Engineer: The target is the PCRF domain-containing protein from Chloroflexota bacterium.
Target sequence: MIDRLEAIARRYHEIEQEMARPEVAMDHEKVTRLAREQRTLRETVETYDAYRRARQEMERHKGGRPPLWETPQ
Starting nanobody, numbered sequentially along the chain: QVQLVESGGGLVQAGGSLRLSCGASGTIGRPLGMGWYRQASGKQRELVASIAYGGSTNYADSVKGRFTISRDNAKNTVYLQMNSLKPEDTAVYYCKAVLLLGGEIDSYWGQGTQVTVSS

Co-folded model of the target and the binder:
């Protein structure tokens, strides 16, 4: 699961770098395809981050309070 | 409707300089890319220089060191400073912008401006 998220984040960054290249930026068809792929990756990452946040909040409430000398995370 | 308007072309002697400008009619936001192409008589249109949203630039090998592309973000105007001009730089120069308008990314071209370099 984490390896797939790292691959998605890496691809997101690669697309940002590709669209920032001036020779690519002049090709509207290529920019359109890259922008669509990036949007799909962003939605996936944002959805998973929201899911992870919600799960983490539920796990903290279910488990009660940790001892003072433990720091989860 | 977006119209790109080039200016600054003309006749110049070899070794001389010209500065081309390209402005847009209407509100276009900040372009994803802007650049200059040229087409000599009987030849295919070729990229001369481009500048991306973040400011990175690209040049054709034939103009490196002689031409400089720059941008005024406040006016969304792109410039081409052409120094050490040669007869082989003679062409119609076209401005191109890649824009996001109405949710669509597309290319927009100017009408062209003639540059003639006499020997």
């Amino acid at each position: 699961m984490i390896d797939r998220l790292e691959a998605i984040a890496r691809r997101y960054h690669e697309i940002e770098q590709e669209m920032a290249r001036p020779e690519v930026a002049m090709d509207h068809e290529k920019v359109t395809r890259l922008a669509r792929e990036q949007r799909t990756l962003r939605e996936t990452v944002e959805t998973y981050d929201a899911y992870r946040r919600a799960r983490q909040e539920m796990e903290r409430h279910k488990g009660g309070r940790p001892p003072l000398w433990e720091t989860p995370q | 409707q977006v119209q790109l308007v080039e200016s600054g072309g003309g006749l110049v002697q070899a070794g001389g300089s010209l500065r081309l400008s390209c402005g847009a009619s209407g509100t276009i936001g900040r372009p994803l890319g802007m650049g200059w192409y040229r087409q000599a008589s009987g030849k295919q249109r070729e990229l001369v220089a481009s500048i991306a949203y973040g400011g990175s630039t690209n040049y054709a090998d034939s103009v490196k060191g002689r031409f400089t592309i720059s941008r005024d973000n406040a006016k969304n105007t792109v410039y081409l400073q052409m120094n050490s001009l040669k007869p082989e730089d003679t062409a119609v120069y076209y401005c191109k912008a890649v824009l996001l308008l109405g949710g669509e990314i597309d290319s927009y071209w100017g009408q062209g401006t003639q540059v003639t370099v006499s020997s």
Every structure and every binding effect discussed here is computed; none of these designs has been made or tested in the lab. The first variant is S50D + S56D + D106A. What do those residues touch in the parent?

Analyst: S50 and S56 are in CDR2. S50 hydrogen-bonds to the backbone of the target's P22 and rests on M26, while S56 sits against P22. D106, in CDR3, hydrogen-bonds to the target's H28. The variant is a poorer predicted binder, so the parent stays. The model also places the nanobody differently: D50 now meets M1 and I2, with a hydrogen bond to the backbone of I2, D56 forms salt bridges with R52 and R55, and A106 has only a faint contact with A9. The new acids probably favor the target's arginines over the original site, though the three mutations can't be separated.

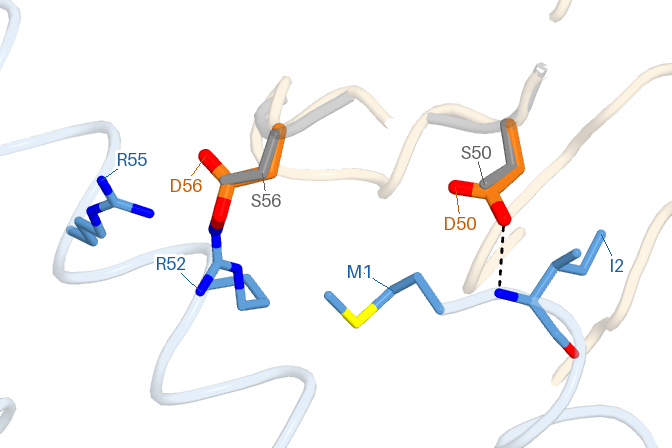
Close-up of S50D and S56D, with the old binder laid onto the new pose: old side chains gray, new ones orange, and target residues M1, I2, R52 and R55 blue. Here and below, any dashes link polar atoms that lie close in one sampled model; the text counts only contacts that most of the models share.

Engineer: Next is N58E, on the same parent. N58 is in CDR2 and lies against the target's P22. What does a negative charge do there?

Analyst: Predicted affinity rises, and N58E becomes the new parent. E58 keeps the contact with P22 and adds one with E23, even though the two acids carry like charges. S50 loses its hydrogen bond to the backbone of P22 but stays in the interface. The contacts don't explain the gain; on charge alone, E23 should make this position less welcoming to a glutamate.

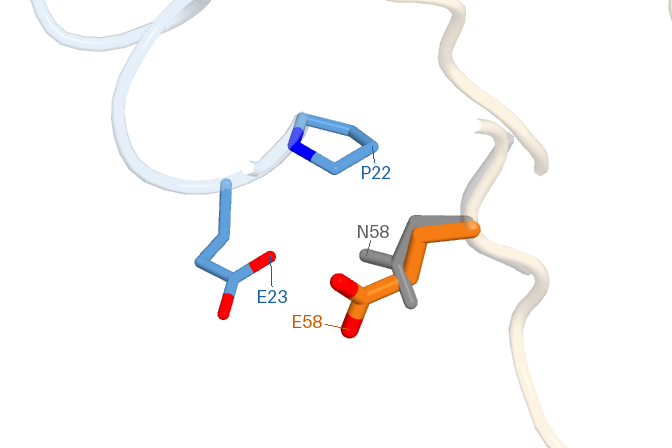
Close-up of N58E, with target residues P22 and E23.

Engineer: Now I105L in CDR3. I105 rests on H28 and V31 of the target, and leucine is just as greasy and about the same size. Does it matter?

Analyst: It matters a great deal: predicted affinity falls sharply, and the parent is kept. The model finds no placement for this variant that can be trusted, so there are no new contacts to read. Since size and polarity hardly change, the likely culprit is the different branching of the side chain, which would make this spot sensitive to shape.

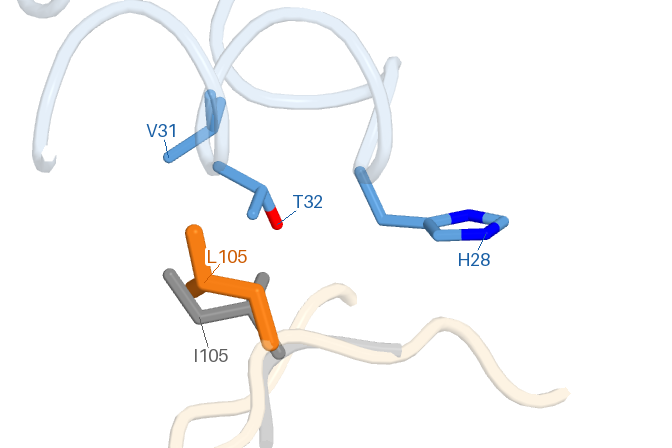
Close-up of I105L, with the variant laid onto the earlier design's pose and target residues H28, V31 and T32.

Engineer: The next variant is L32I + G35Q + E58R. Where do these three stand in the parent?

Analyst: L32 and G35 are in CDR1 and have only slight contact with the target, L32 with A25 and V31, G35 with M26. E58 is the CDR2 glutamate beside P22 and E23. This is a much poorer predicted binder, and the parent stays. No reliable pose comes out of it. Arginine at 58 would suit E23 on charge, so that swap isn't an obvious cause. The bulk added at G35 may be one, but this variant can't show it.

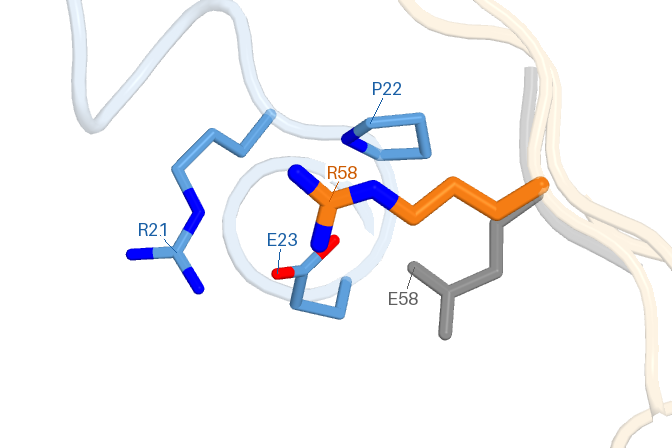
Close-up of E58R, with the variant laid onto the earlier design's pose and target residues R21, P22 and E23.

Engineer: Then A52S, alone. A52 is a small CDR2 residue lying against the target's P22. Could a hydroxyl find a partner?

Analyst: It does find one, yet the variant is a poorer predicted binder and the parent is unchanged. S52 hydrogen-bonds to the backbone of A20 and touches A20 itself, but the contact with P22 is gone. Perhaps losing that apolar contact costs more than the new bond returns; the contacts alone don't settle it.

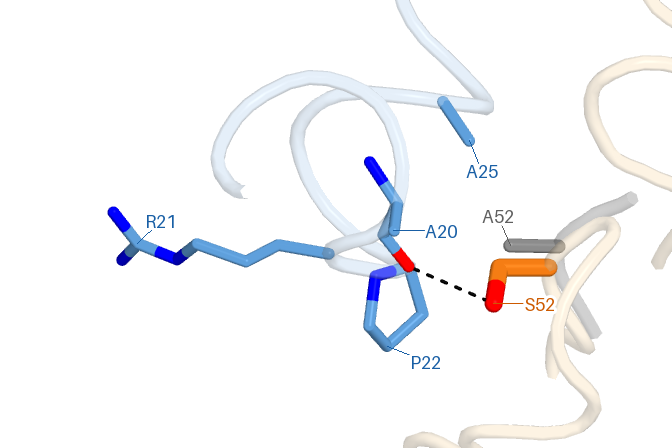
Close-up of A52S, with target residues A20, R21, P22 and A25.

Engineer: G33I puts a large side chain where CDR1 has none. What is G33 near?

Analyst: It grazes A25 and M26 of the target. With isoleucine there, predicted affinity drops steeply, and the parent holds. The model gives no dependable pose. The simplest inference is size: the binder's backbone runs so close to the target here that a bulky side chain has no room.

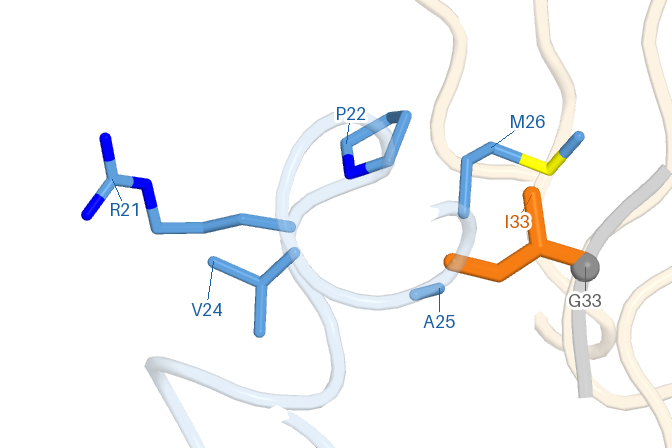
Close-up of G33I, with the variant laid onto the earlier design's pose and target residues R21, P22, V24, A25 and M26.

Engineer: Y53F removes one hydroxyl from CDR2. Does Y53 touch the target at all?

Analyst: Not steadily, and neither does F53. Predicted affinity stays level, so the parent remains as it was. That fits a side chain that isn't engaged in this pose, where a lost hydroxyl has little to act on.

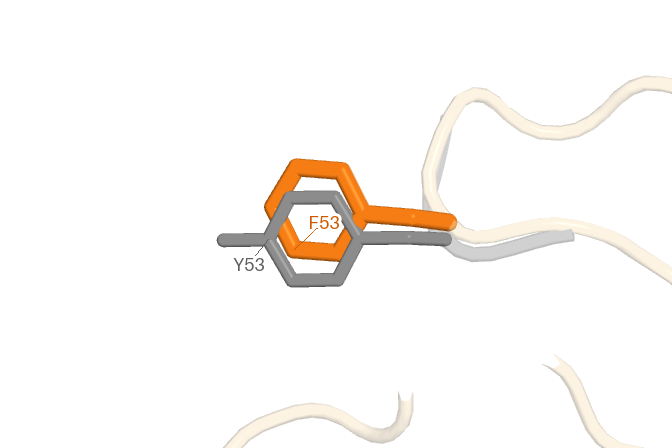
Close-up of Y53F, where no target residue is close enough to be drawn.

Engineer: The next variant combines L32Y + A52S + Y53F. From the parent, L32 barely reaches A25 and V31, A52 sits against P22, and Y53 has no lasting contact. What happens when all three change?

Analyst: The combination is a better predicted binder and becomes the new parent. Y32 now lies on V31, S52 hydrogen-bonds to the backbone of A20 and touches A20, and F53 reaches M19 and A20. On the previous parent, A52S alone scored as a loss and Y53F alone as neutral, so the gain probably depends on L32Y or on the three acting together. Two aromatic rings against small apolar target residues are a plausible source, but L32Y hasn't been isolated.

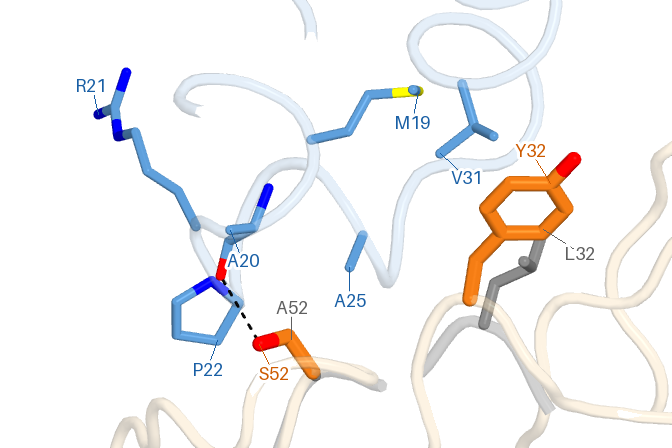
Close-up of A52S and L32Y, with target residues M19, A20, R21, P22, A25 and V31.

Engineer: On that parent comes P31I + G54T + S56K. P31 is in CDR1, the other two in CDR2. Which of them touch the target beforehand?

Analyst: Only S56, which lies against P22. The variant is a better predicted binder and is carried forward as the parent. T54 gains contact with A20, K56 keeps to P22, and I31 still has no steady contact. Elsewhere, R30 forms a salt bridge with the target's E16, V98 picks up A25, and I105 lets go of H28 while keeping V31. The new opposite-charge pair and the extra contact at A20 may both help, but no single mutation can be credited.

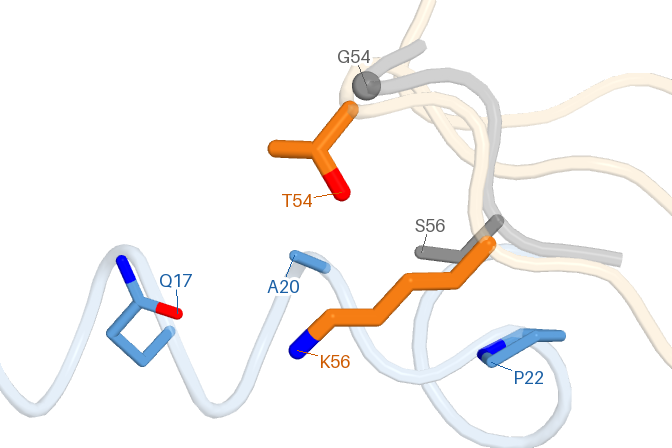
Close-up of S56K and G54T, with target residues Q17, A20 and P22.

Engineer: S52D next. S52 now hydrogen-bonds to the backbone of A20 and rests on A20. Can aspartate take over?

Analyst: The prediction says no, by a wide margin: predicted affinity falls steeply and the parent stays. There is no trustworthy pose, so D52 can't be assigned any contacts. A likely reason is charge, since the mutation sets a full negative charge against the mostly apolar surface around A20.

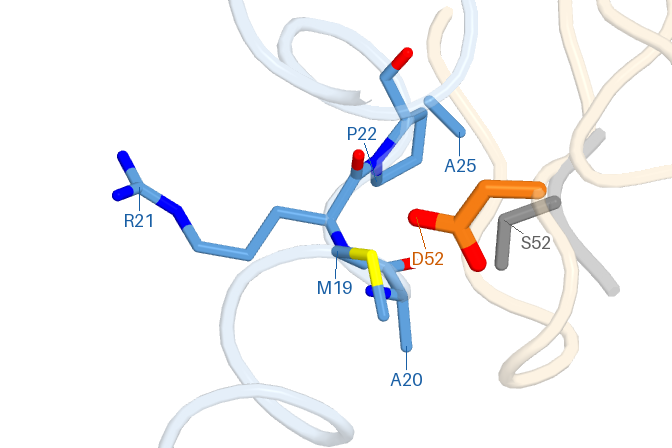
Close-up of S52D, with the variant laid onto the earlier design's pose and target residues M19, A20, R21, P22 and A25.

Engineer: Now F53Y + V98L + D106P. What do the parent's residues do?

Analyst: F53 covers E16, M19 and A20. V98, in CDR3, touches A25, M26 and H28, and D106 hydrogen-bonds to H28. This is a far poorer predicted binder, and the parent is kept. Y53 holds only M19; L98 drops A25 and gains V31; P106 hardly meets H28. Y32 gains A35, E104 forms a salt bridge with R36, and K56 trades P22 for A20. Against that, the R30–E16 salt bridge and S52's hydrogen bond to the backbone of A20 both vanish. The loss of those polar links is a reasonable suspect, but the three mutations can't be told apart.

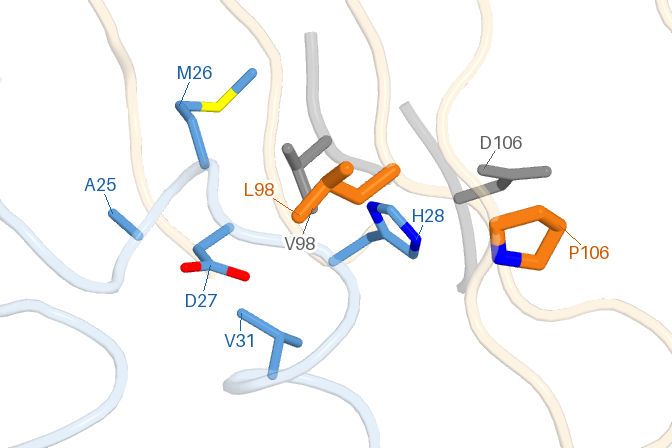
Close-up of V98L and D106P, with target residues A25, M26, D27, H28 and V31.

Engineer: D106S changes that CDR3 position on its own. How much does the hydrogen bond to H28 matter?

Analyst: Little, it seems: predicted affinity is essentially unchanged, and the parent stays. S106 has only marginal contact with H28, and the bond is gone. S107 also hydrogen-bonds to H28 in the parent, which may be why the loss at 106 is tolerated.

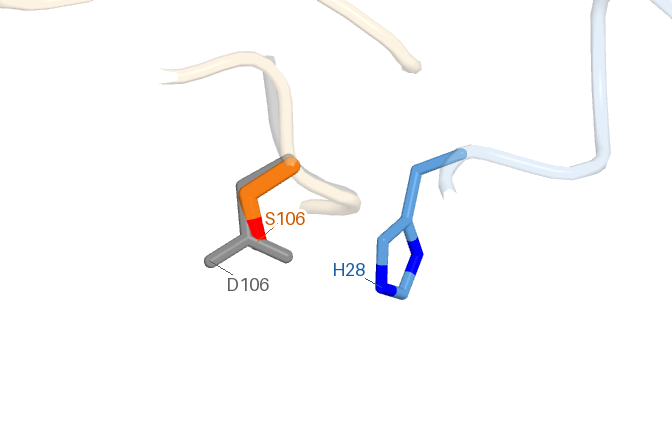
Close-up of D106S, with target residue H28.

Engineer: S50I + T54M + K56L makes three CDR2 positions greasier. What do they start from?

Analyst: S50 rests on M26, T54 on A20 and K56 on P22. The variant performs about as well as the parent in the prediction, so the parent isn't replaced. I50 touches P22 and M26, M54 reaches Q17 and A20, and L56 covers A20 and P22. Larger apolar side chains evidently fit here, but their wider contact brings no predicted gain. Gains and costs may cancel within the set.

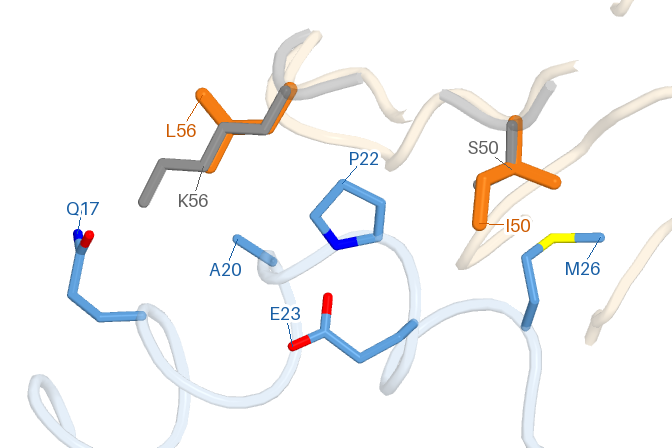
Close-up of S50I and K56L, with target residues Q17, A20, P22, E23 and M26.

Engineer: Next, Y32M + G35V + T54V, two mutations in CDR1 and one in CDR2.

Analyst: In the parent, Y32 lies on M19 and V31, G35 just brushes M26, and T54 touches A20. Predicted affinity falls heavily, and the parent remains. The model can't place the variant with confidence. Losing the aromatic ring at 32 or adding bulk at 35 could each be responsible, and this variant doesn't say which.

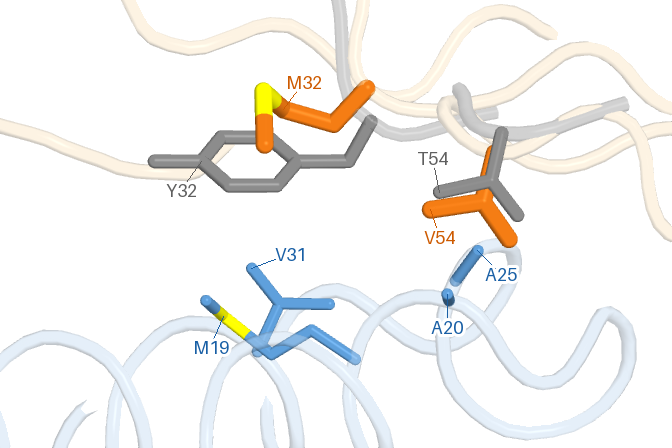
Close-up of T54V and Y32M, with the variant laid onto the earlier design's pose and target residues M19, A20, A25 and V31.

Engineer: G35Y tests position 35 alone. Does the glycine matter, given its slight contact with M26?

Analyst: Very much, according to the prediction. G35Y is a far poorer binder there, with no believable pose, and the parent stands. Size is the likely reason: a tyrosine seems to have no space at this position. That also makes G35 a stronger suspect in the two earlier combinations that changed it, without proving the case for either.

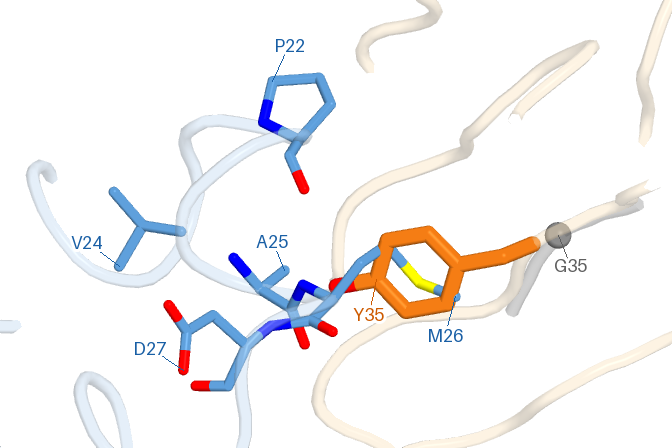
Close-up of G35Y, with the variant laid onto the earlier design's pose and target residues P22, V24, A25, M26 and D27.

Engineer: D106G removes the side chain at 106, along with its hydrogen bond to H28. Is that different from serine?

Analyst: Hardly. Predicted affinity holds steady, and the parent is retained. G106 has only a weak contact with H28, while the neighboring I105 regains H28. That recovered apolar contact may offset the lost hydrogen bond.

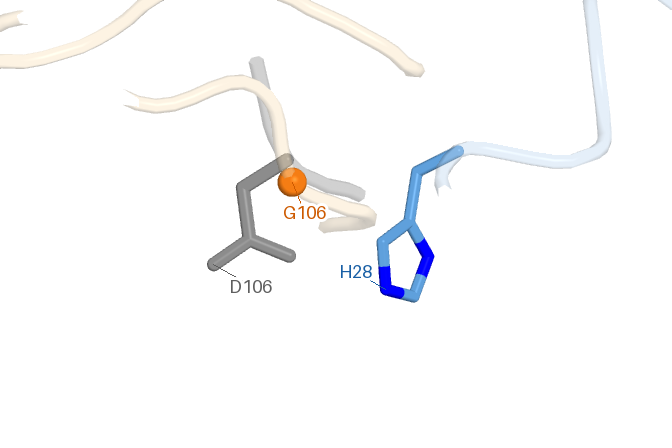
Close-up of D106G, with target residue H28.

Engineer: Y32K + M34P + F53E is next. What would be given up?

Analyst: Y32 rests on M19 and V31, M34 barely meets M26, and F53 spans E16, M19 and A20. The variant is a much poorer predicted binder, and the parent stays. No pose is reliable enough to read. Swapping two aromatic residues for charged ones on an apolar patch is a likely cause, and E53 would also sit near the target's E16. The proline at 34 could contribute too.

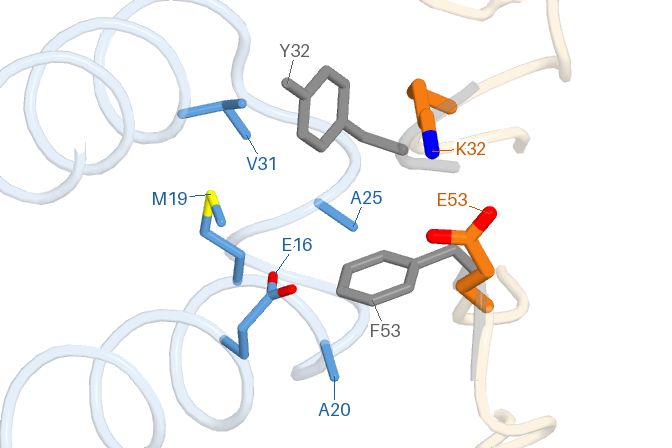
Close-up of Y32K and F53E, with the variant laid onto the earlier design's pose and target residues E16, M19, A20, A25 and V31.

Engineer: And G33D + S52T + I105T?

Analyst: G33 skims A25 and M26, S52 hydrogen-bonds to the backbone of A20 and touches A20, and I105 rests on V31. Predicted affinity drops by a large amount, leaving the parent in place, and the model again offers no firm pose. G33D adds bulk where isoleucine also failed in the prediction, and I105T makes an apolar contact smaller and more polar. Either may be to blame.

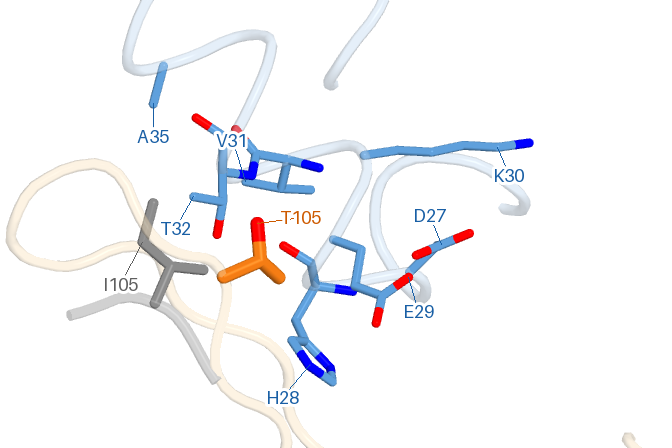
Close-up of I105T, with the variant laid onto the earlier design's pose and target residues D27, H28, E29, K30, V31, T32 and A35.

Engineer: K96M + I105L + S107V changes three CDR3 positions. What do they hold?

Analyst: K96 hydrogen-bonds to the backbone of M26 and lies along M26, I105 rests on V31, and S107 both hydrogen-bonds to H28 and touches it. This too is a far poorer predicted binder, without a credible pose, so the parent stands. Methionine and valine side chains can't replace those hydrogen bonds, and I105L alone was already strongly unfavorable on an earlier parent. The shares can't be divided.

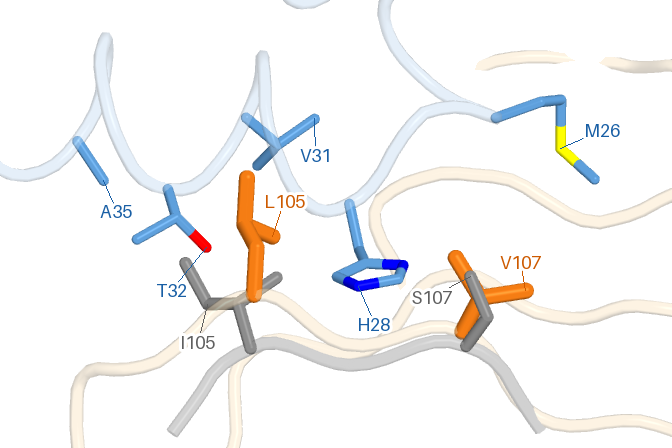
Close-up of I105L and S107V, with the variant laid onto the earlier design's pose and target residues M26, H28, V31, T32 and A35.

Engineer: Which design is best overall, then?

Analyst: The parent set by P31I + G54T + S56K. It also carries N58E and L32Y + A52S + Y53F, and it is a far better predicted binder than the starting design. The model is moderately confident in its interface.
Final nanobody sequence: QVQLVESGGGLVQAGGSLRLSCGASGTIGRIYGMGWYRQASGKQRELVASISFTGKTEYADSVKGRFTISRDNAKNTVYLQMNSLKPEDTAVYYCKAVLLLGGEIDSYWGQGTQVTVSS

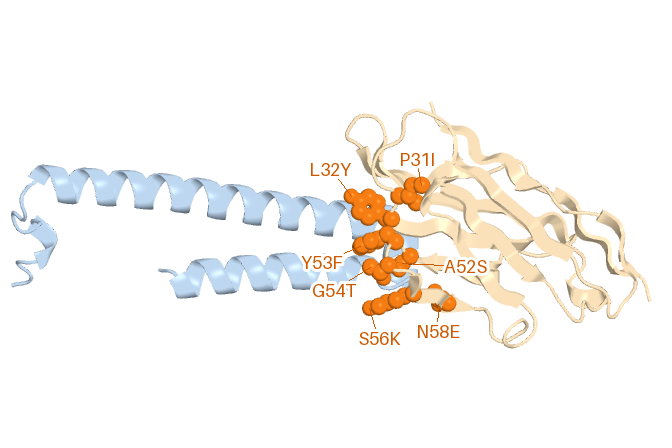
The whole final complex, with the target pale blue, the binder pale orange, and the side chains that differ from the start shown as orange spheres.

Engineer: What does this target want from a binder?

Analyst: The predictions favor a binder that lies closely along the helical surface from E16 to V31. In CDR1, they favor keeping G33 and G35 as glycines, since every larger side chain tried there came with a steep predicted loss; G33I and G35Y show it in isolation. An aromatic residue at 32, over M19 and V31, looks favorable, as does F53 over M19 and A20, though both entered the design in a combination. R30 suits the acidic E16.

In CDR2, position 52 wants something small and uncharged. Serine works in the final setting, although it scored worse than alanine in an earlier one, and aspartate is strongly disfavored. Positions 50, 54 and 56 accept either polar or apolar side chains near A20, P22 and M26, so extra grease there earns nothing in the prediction. Glutamate at 58 helps for reasons the contacts don't reveal.

In CDR3, I105 should stay isoleucine. K96 and S107 are best kept for their hydrogen bonds to the backbone of M26 and to H28, though they were changed only together with I105. V98 fits against A25, M26 and H28, and its replacement by leucine was never tested alone. Position 106 is forgiving: serine or glycine does about as well as aspartate. Above all, the predictions advise against bulk at the CDR1 glycines and negative charge at position 52.